The target was a bacterial Qin prophage protein, possibly a single domain of it.

Target sequence: MDQVVIFKQIFDKVRNDLNYQWFYSELKRHNVSHYIYYLATENVHIVLKNDNTVLLKGLKNIVSVKFSKDRHLIETTSNKLKSREITFQEYRRNLAKAGVFSVGYKYPRTKKILLYL

Starting antibody Fv, with heavy (HC) and light (LC) chains each numbered sequentially: VH: QVQLQETGGGLVQPGGSMKISCVTSGFTFSKYRMSWVRQSPGKGLEWVAEILIKKREYTTYYAPSVKGRFTVSRDDSQNMVYLQMNNLRAEDTGIYYCAQIKPKTSSMDYWGQGTTVTVSS VL: DIVLTQTPLTLPVSPGQRATISCRASQSVTFIGTNWLNWYQQKPGQPPKLLVHAGSKLQSGVPARFSGSGSGTDFTLTIHPVEPEDFATYYCQQTFDLPLTFGGGTKLEIK

All structures and changes in binding were computational predictions, and none was confirmed by measurement.

The first trial introduced HC P103→I + LC L98→P. HC P103, in CDR-H3, lay against target E85 and hydrogen-bonded through its backbone to target S83, while LC L98, in CDR-L3, grazed target Q21 and R84. The variant ranked far below the starting design and could not be placed reliably on the target. Removing one proline and adding another may have reshaped both loops.

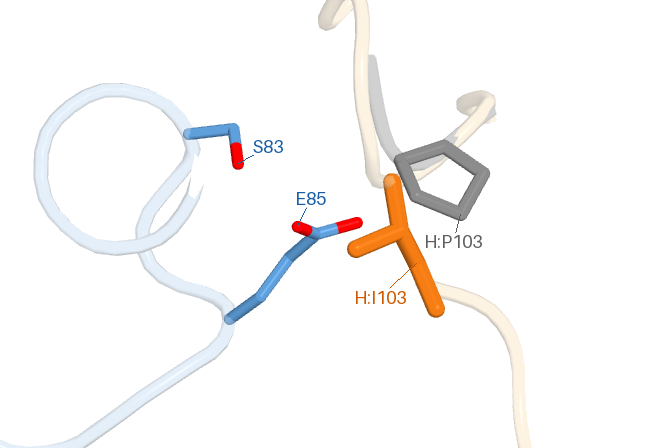
HC P103→I overlaid on the earlier pose near target S83 and E85, with the old side chain gray, the new one orange and target residues blue. These views use one predicted model apiece and draw its polar contacts as dashes; the text goes by what most predictions agree on, which may be fewer bonds.

In HC R33→E + HC L52→W, the CDR-H1 arginine had bonded to the backbone of target S83, close to the like charge of target R84, and the CDR-H2 leucine had rested on R84. This pair also scored far below the start, without a dependable pose. Glutamate might have complemented R84, but the lost hydrogen bond or the bulky tryptophan perhaps outweighed any benefit.

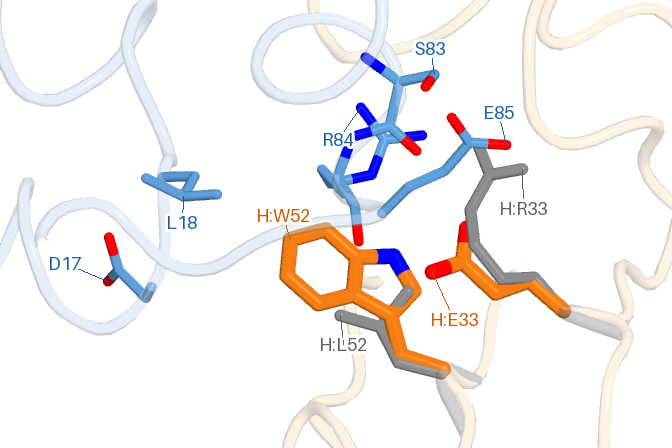
HC R33→E + HC L52→W overlaid on the earlier pose near target S83, R84 and E85.

The third trial combined LC F31→W + LC F96→M. The first phenylalanine, in CDR-L1, covered target S78, K82 and I113, and the second, in CDR-L3, met K82 with both its side chain and a backbone hydrogen bond. The variant ranked higher and became the current lead. LC W31 lay on S78 and K82, and LC M96 preserved its predecessor's contacts. Elsewhere, LC I32 reached target S78 and HC Y61 lost its bond to the target D17 backbone. A broad ring and a flexible methionine may have suited the lysine's hydrocarbon stem, although neither was tested alone.

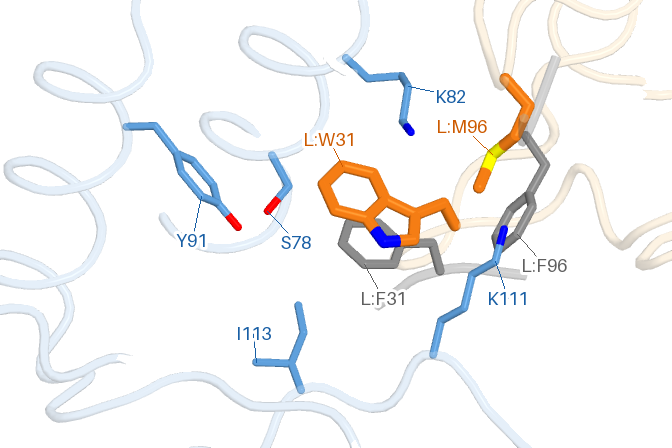
LC F31→W + LC F96→M beside target S78, K82 and I113.

Next came HC R33→Y + LC I32→A, replacing the arginine bonded to target S83 and a CDR-L1 isoleucine resting on target E75 and S78. The design fell far below the current lead. With no trustworthy pose to inspect, the cause remained unclear.

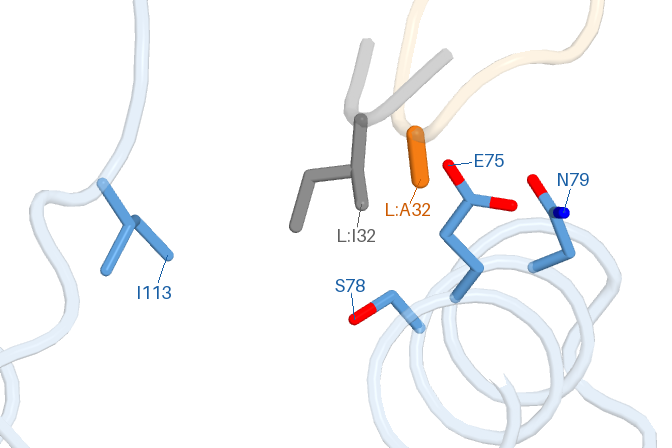
LC I32→A beside target E75, S78 and N79.

Trial five was HC L52→G + HC R56→E + LC D97→N. HC L52 touched target R84, and HC R56, also in CDR-H2, bonded to the backbone of target R84 and I86 while lying across I86 and T87. LC D97, in CDR-L3, formed a salt bridge with target K82. The variant ranked much lower and had no credible placement, plausibly because packing, hydrogen bond donors and a charge pair were removed together.

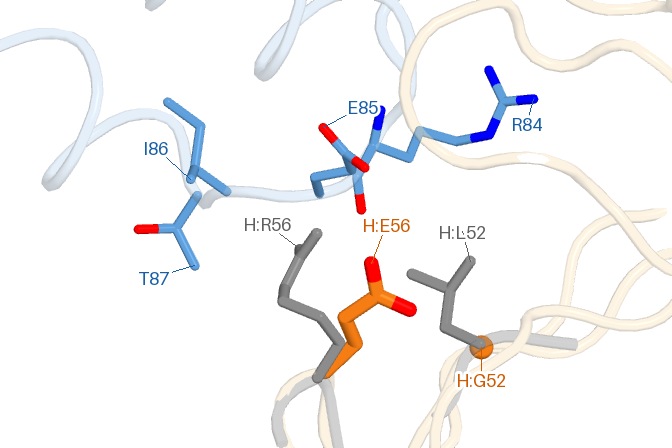
HC L52→G + HC R56→E overlaid on the earlier pose near target R84, I86 and T87.

HC R33→S + HC R56→P + LC L100→I exchanged both arginines that bonded to the target backbone, along with a CDR-L3 leucine that only brushed target R84. It scored far below the current lead, and its position on the target was uncertain. Serine was probably too short to stand in for arginine, and proline could not donate hydrogen bonds.

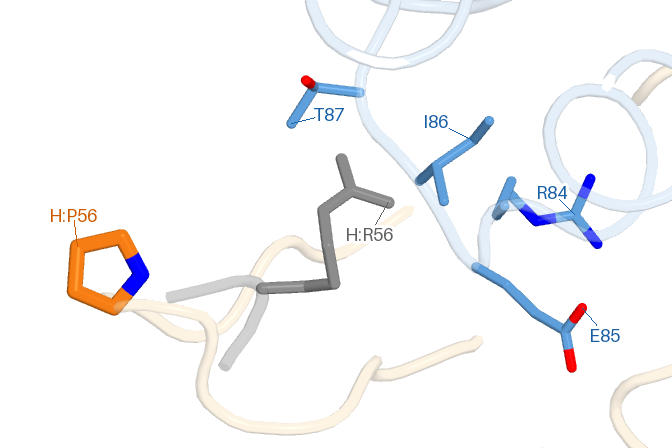
HC R56→P overlaid on the earlier pose near target R84, I86 and T87.

The seventh trial, LC W31→H + LC W36→Q, concerned the CDR-L1 tryptophans. LC W31 covered target S78 and K82, and LC W36 covered target N79, K82 and S83. The ranking dropped sharply, and no convincing complex emerged. Smaller, more polar side chains probably could not replace the broad rings against this helical surface.

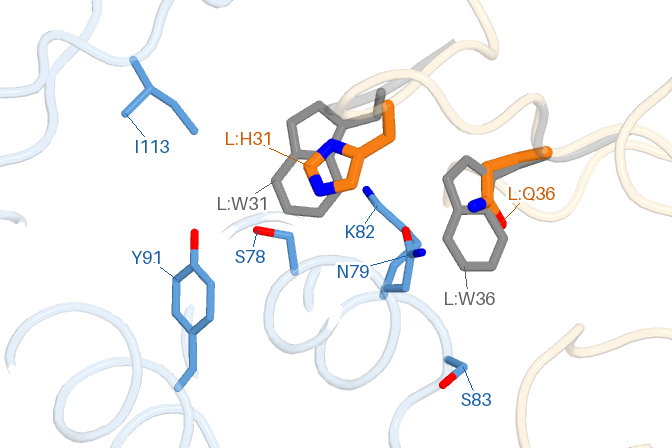
LC W31→H + LC W36→Q overlaid on the earlier pose near target S78, N79, K82 and S83.

With HC R33→P + LC D97→F, the residues replaced were the hydrogen bond donor to target S83 and the salt bridge partner of target K82. This variant ranked far lower, again without a reliable pose. Neither new side chain could have supplied the polar interaction it displaced.

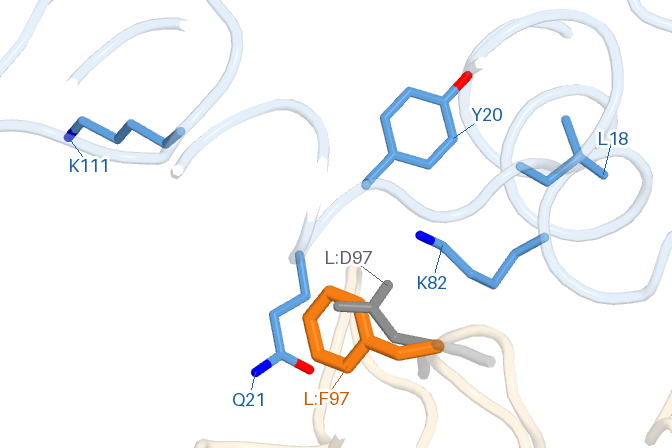
LC D97→F beside target Y20, Q21 and K82.

Trial nine paired HC I101→V + LC W31→D. The CDR-H3 isoleucine had no consistent target contact, whereas the tryptophan lay on target S78 and K82. The result scored well below the current lead and could not be confidently positioned. Aspartate offered the lysine an opposite charge but little surface, which may have mattered more, although an indirect effect of the valine could not be excluded.

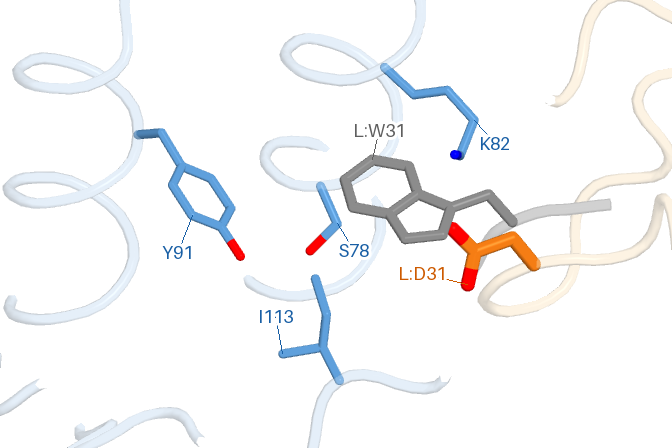
LC W31→D beside target S78, K82 and I113.

The tenth trial made HC R33→Y + LC S28→I + LC I32→A. HC R33 still bonded to target S83 and LC I32 rested on target E75 and S78, while LC S28, in CDR-L1, had no steady partner. The combination ranked higher and was carried forward as the current lead. HC Y33 lay against target R84 and bonded to the backbone of S83, R84 and E85, with no like charge to repel the arginine. LC A32 touched target E75 and made a backbone hydrogen bond to N79. LC L98 settled on target L18, and HC R56 lost its bond to target I86. Only LC S28→I separated this design from trial four, so it made the difference in this background. Since LC I28 had no steady target contact either, the contacts did not explain why; an effect on loop shape was one possibility.

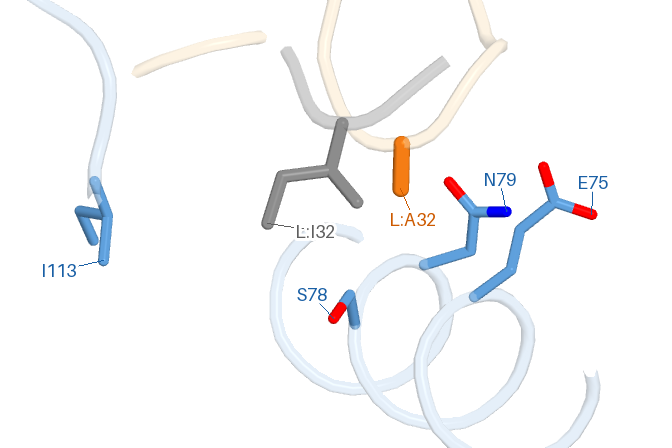
LC I32→A with target E75, S78 and N79.

LC D97→E + LC L98→I then altered adjacent CDR-L3 residues. The aspartate touched target Y20 and paired with K82, and the leucine rested on target L18, their backbones joined by a hydrogen bond. Although both mutations were conservative, the variant ranked far lower, with no secure pose. Side chain length or branching may have been tightly constrained here.

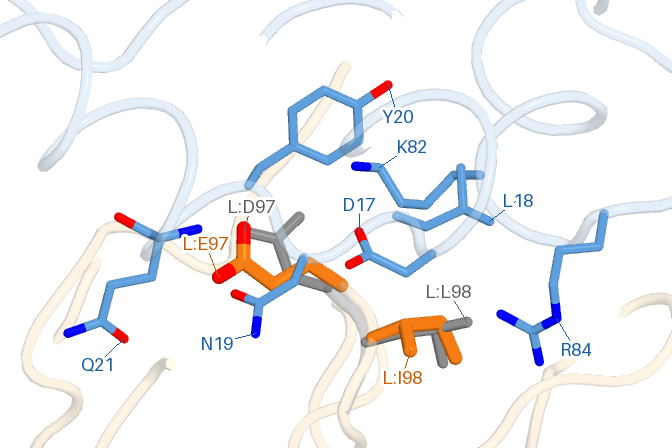
LC D97→E + LC L98→I overlaid on the earlier pose near target L18, Y20 and K82.

In trial twelve, HC R56→E + LC G33→K, the arginine had bonded to the target R84 backbone and lain on I86 and T87, and the CDR-L1 glycine had skimmed target E75. The design scored far below the current lead and lacked a dependable placement. Glutamate could not donate arginine's hydrogen bond, and lysine may have strained a turn that needed glycine.

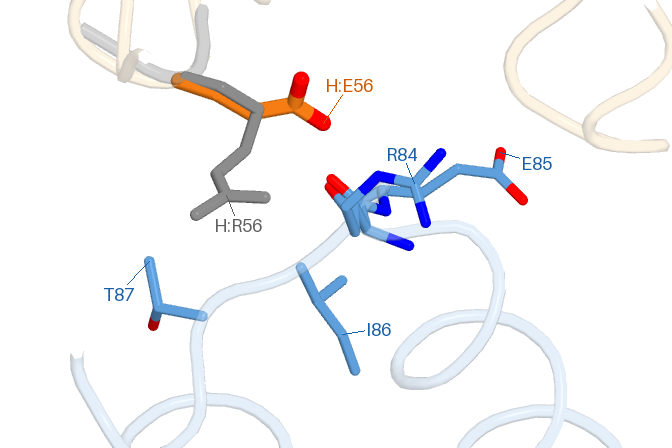
HC R56→E overlaid on the earlier pose near target R84, I86 and T87.

HC P103→R + LC D97→E replaced a proline now only lightly touching target S83 and E85, together with the aspartate at target Y20 and K82. A much lower ranking followed, and the pose was unresolved. Either the loss of proline's rigidity or the longer acid could have been responsible.

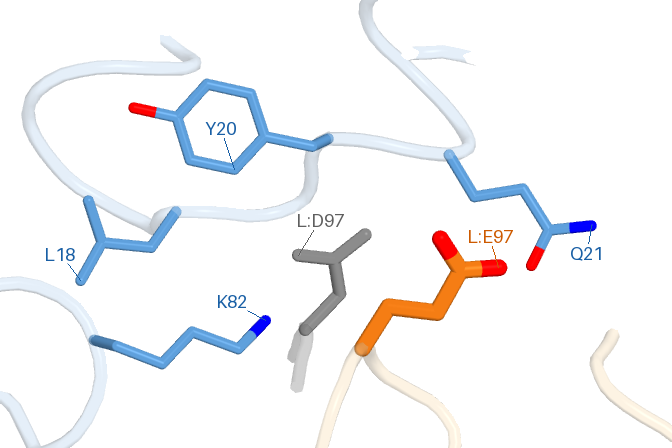
LC D97→E beside target Y20, Q21 and K82.

Trial fourteen comprised HC L52→M + LC W31→F + LC L98→A. HC L52 grazed target R84, and LC L98 met target L18. LC W31 now bonded to the target S78 backbone as well as covering S78, K82 and I113. The variant ranked far below the current lead, without a credible complex. Phenylalanine lacked tryptophan's hydrogen bond donor but had been tolerated in the starting design, so the reduced packing against L18 may also have contributed.

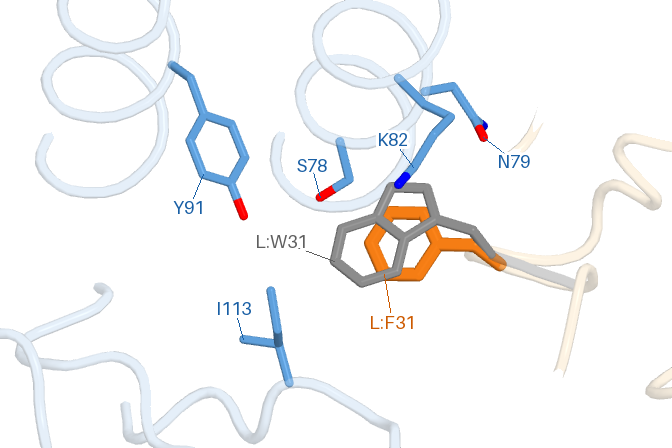
LC W31→F overlaid on the earlier pose near target S78, K82 and I113.

For LC A32→S + LC L100→M, the alanine had touched target E75 and bonded through its backbone to N79, while the leucine had no consistent contact. This pair scored above the current lead and replaced it. LC S32 kept the same contacts, and LC M100 just reached target R84. Serine may have suited its polar surroundings, but such small differences did little to explain the gain.

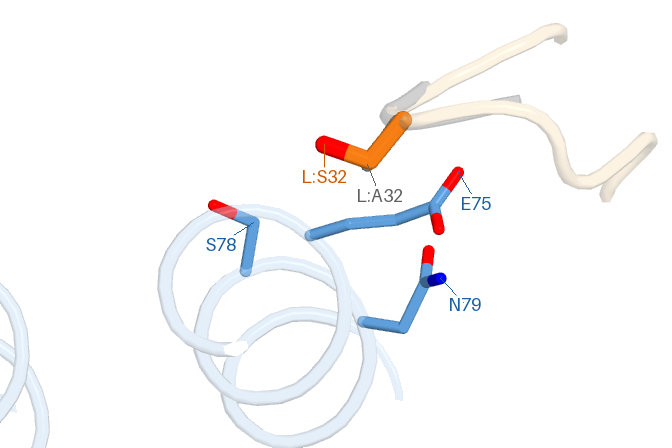
LC A32→S beside target E75, S78 and N79.

Trial sixteen introduced HC Y33→V + HC K104→L + LC L98→Q. The tyrosine lay on target R84 and bonded to the backbone of S83 and R84, the CDR-H3 lysine brushed target S83 and E85, and the leucine rested on target L18. The variant ranked far lower and could not be reliably placed. Valine lacked both ring and hydroxyl, and glutamine was probably a poor partner for L18.

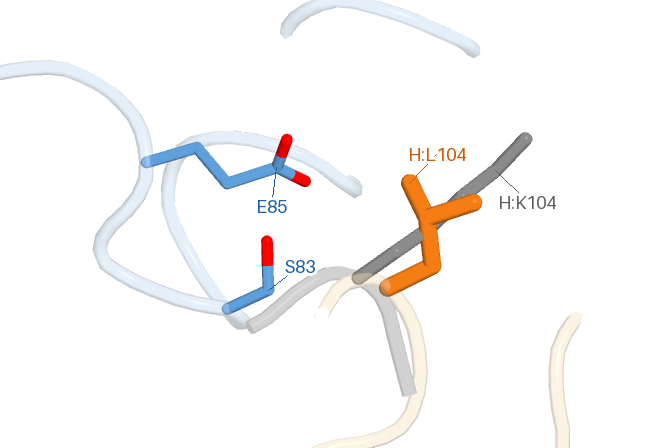
HC K104→L overlaid on the earlier pose near target S83 and E85.

The best design was therefore that of trial fifteen, which ranked far above the start and had a moderately confident predicted interface. It carried HC R33→Y + LC S28→I + LC F31→W + LC I32→S + LC F96→M + LC L100→M.

Final sequence: VH: QVQLQETGGGLVQPGGSMKISCVTSGFTFSKYYMSWVRQSPGKGLEWVAEILIKKREYTTYYAPSVKGRFTVSRDDSQNMVYLQMNNLRAEDTGIYYCAQIKPKTSSMDYWGQGTTVTVSS VL: DIVLTQTPLTLPVSPGQRATISCRASQIVTWSGTNWLNWYQQKPGQPPKLLVHAGSKLQSGVPARFSGSGSGTDFTLTIHPVEPEDFATYYCQQTMDLPMTFGGGTKLEIK

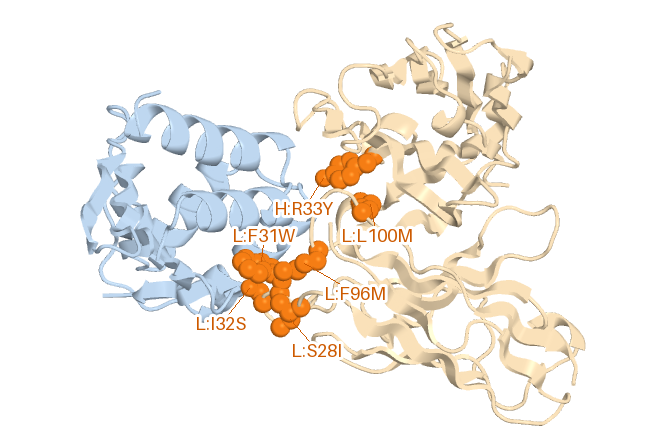
The final complex, with the target pale blue, the binder pale orange and side chains differing from the start shown as orange spheres.

Overall, the predictions favored a binder built around target K82 and R84, giving each an acidic partner and a surface to lie against. K82 paired with LC D97 and was flanked by LC W31, W36 and M96. R84 paired with HC E50 and was flanked by HC Y33, L52 and Y61, while HC Y33 and R56 bonded to the backbone of that target segment. The models also favored leucine at LC 98 against target L18, a small residue at LC 32 near target E75 and N79 when accompanied by LC I28, and a hydrogen bond from LC T34 to N79.

The predictions argued against small polar replacements for the LC tryptophans, acid or proline at HC 56, and changes to HC L52, HC P103, LC D97 or LC L98, even conservative ones. Because every trial combined mutations, these preferences were firmer for the combinations than for any single residue.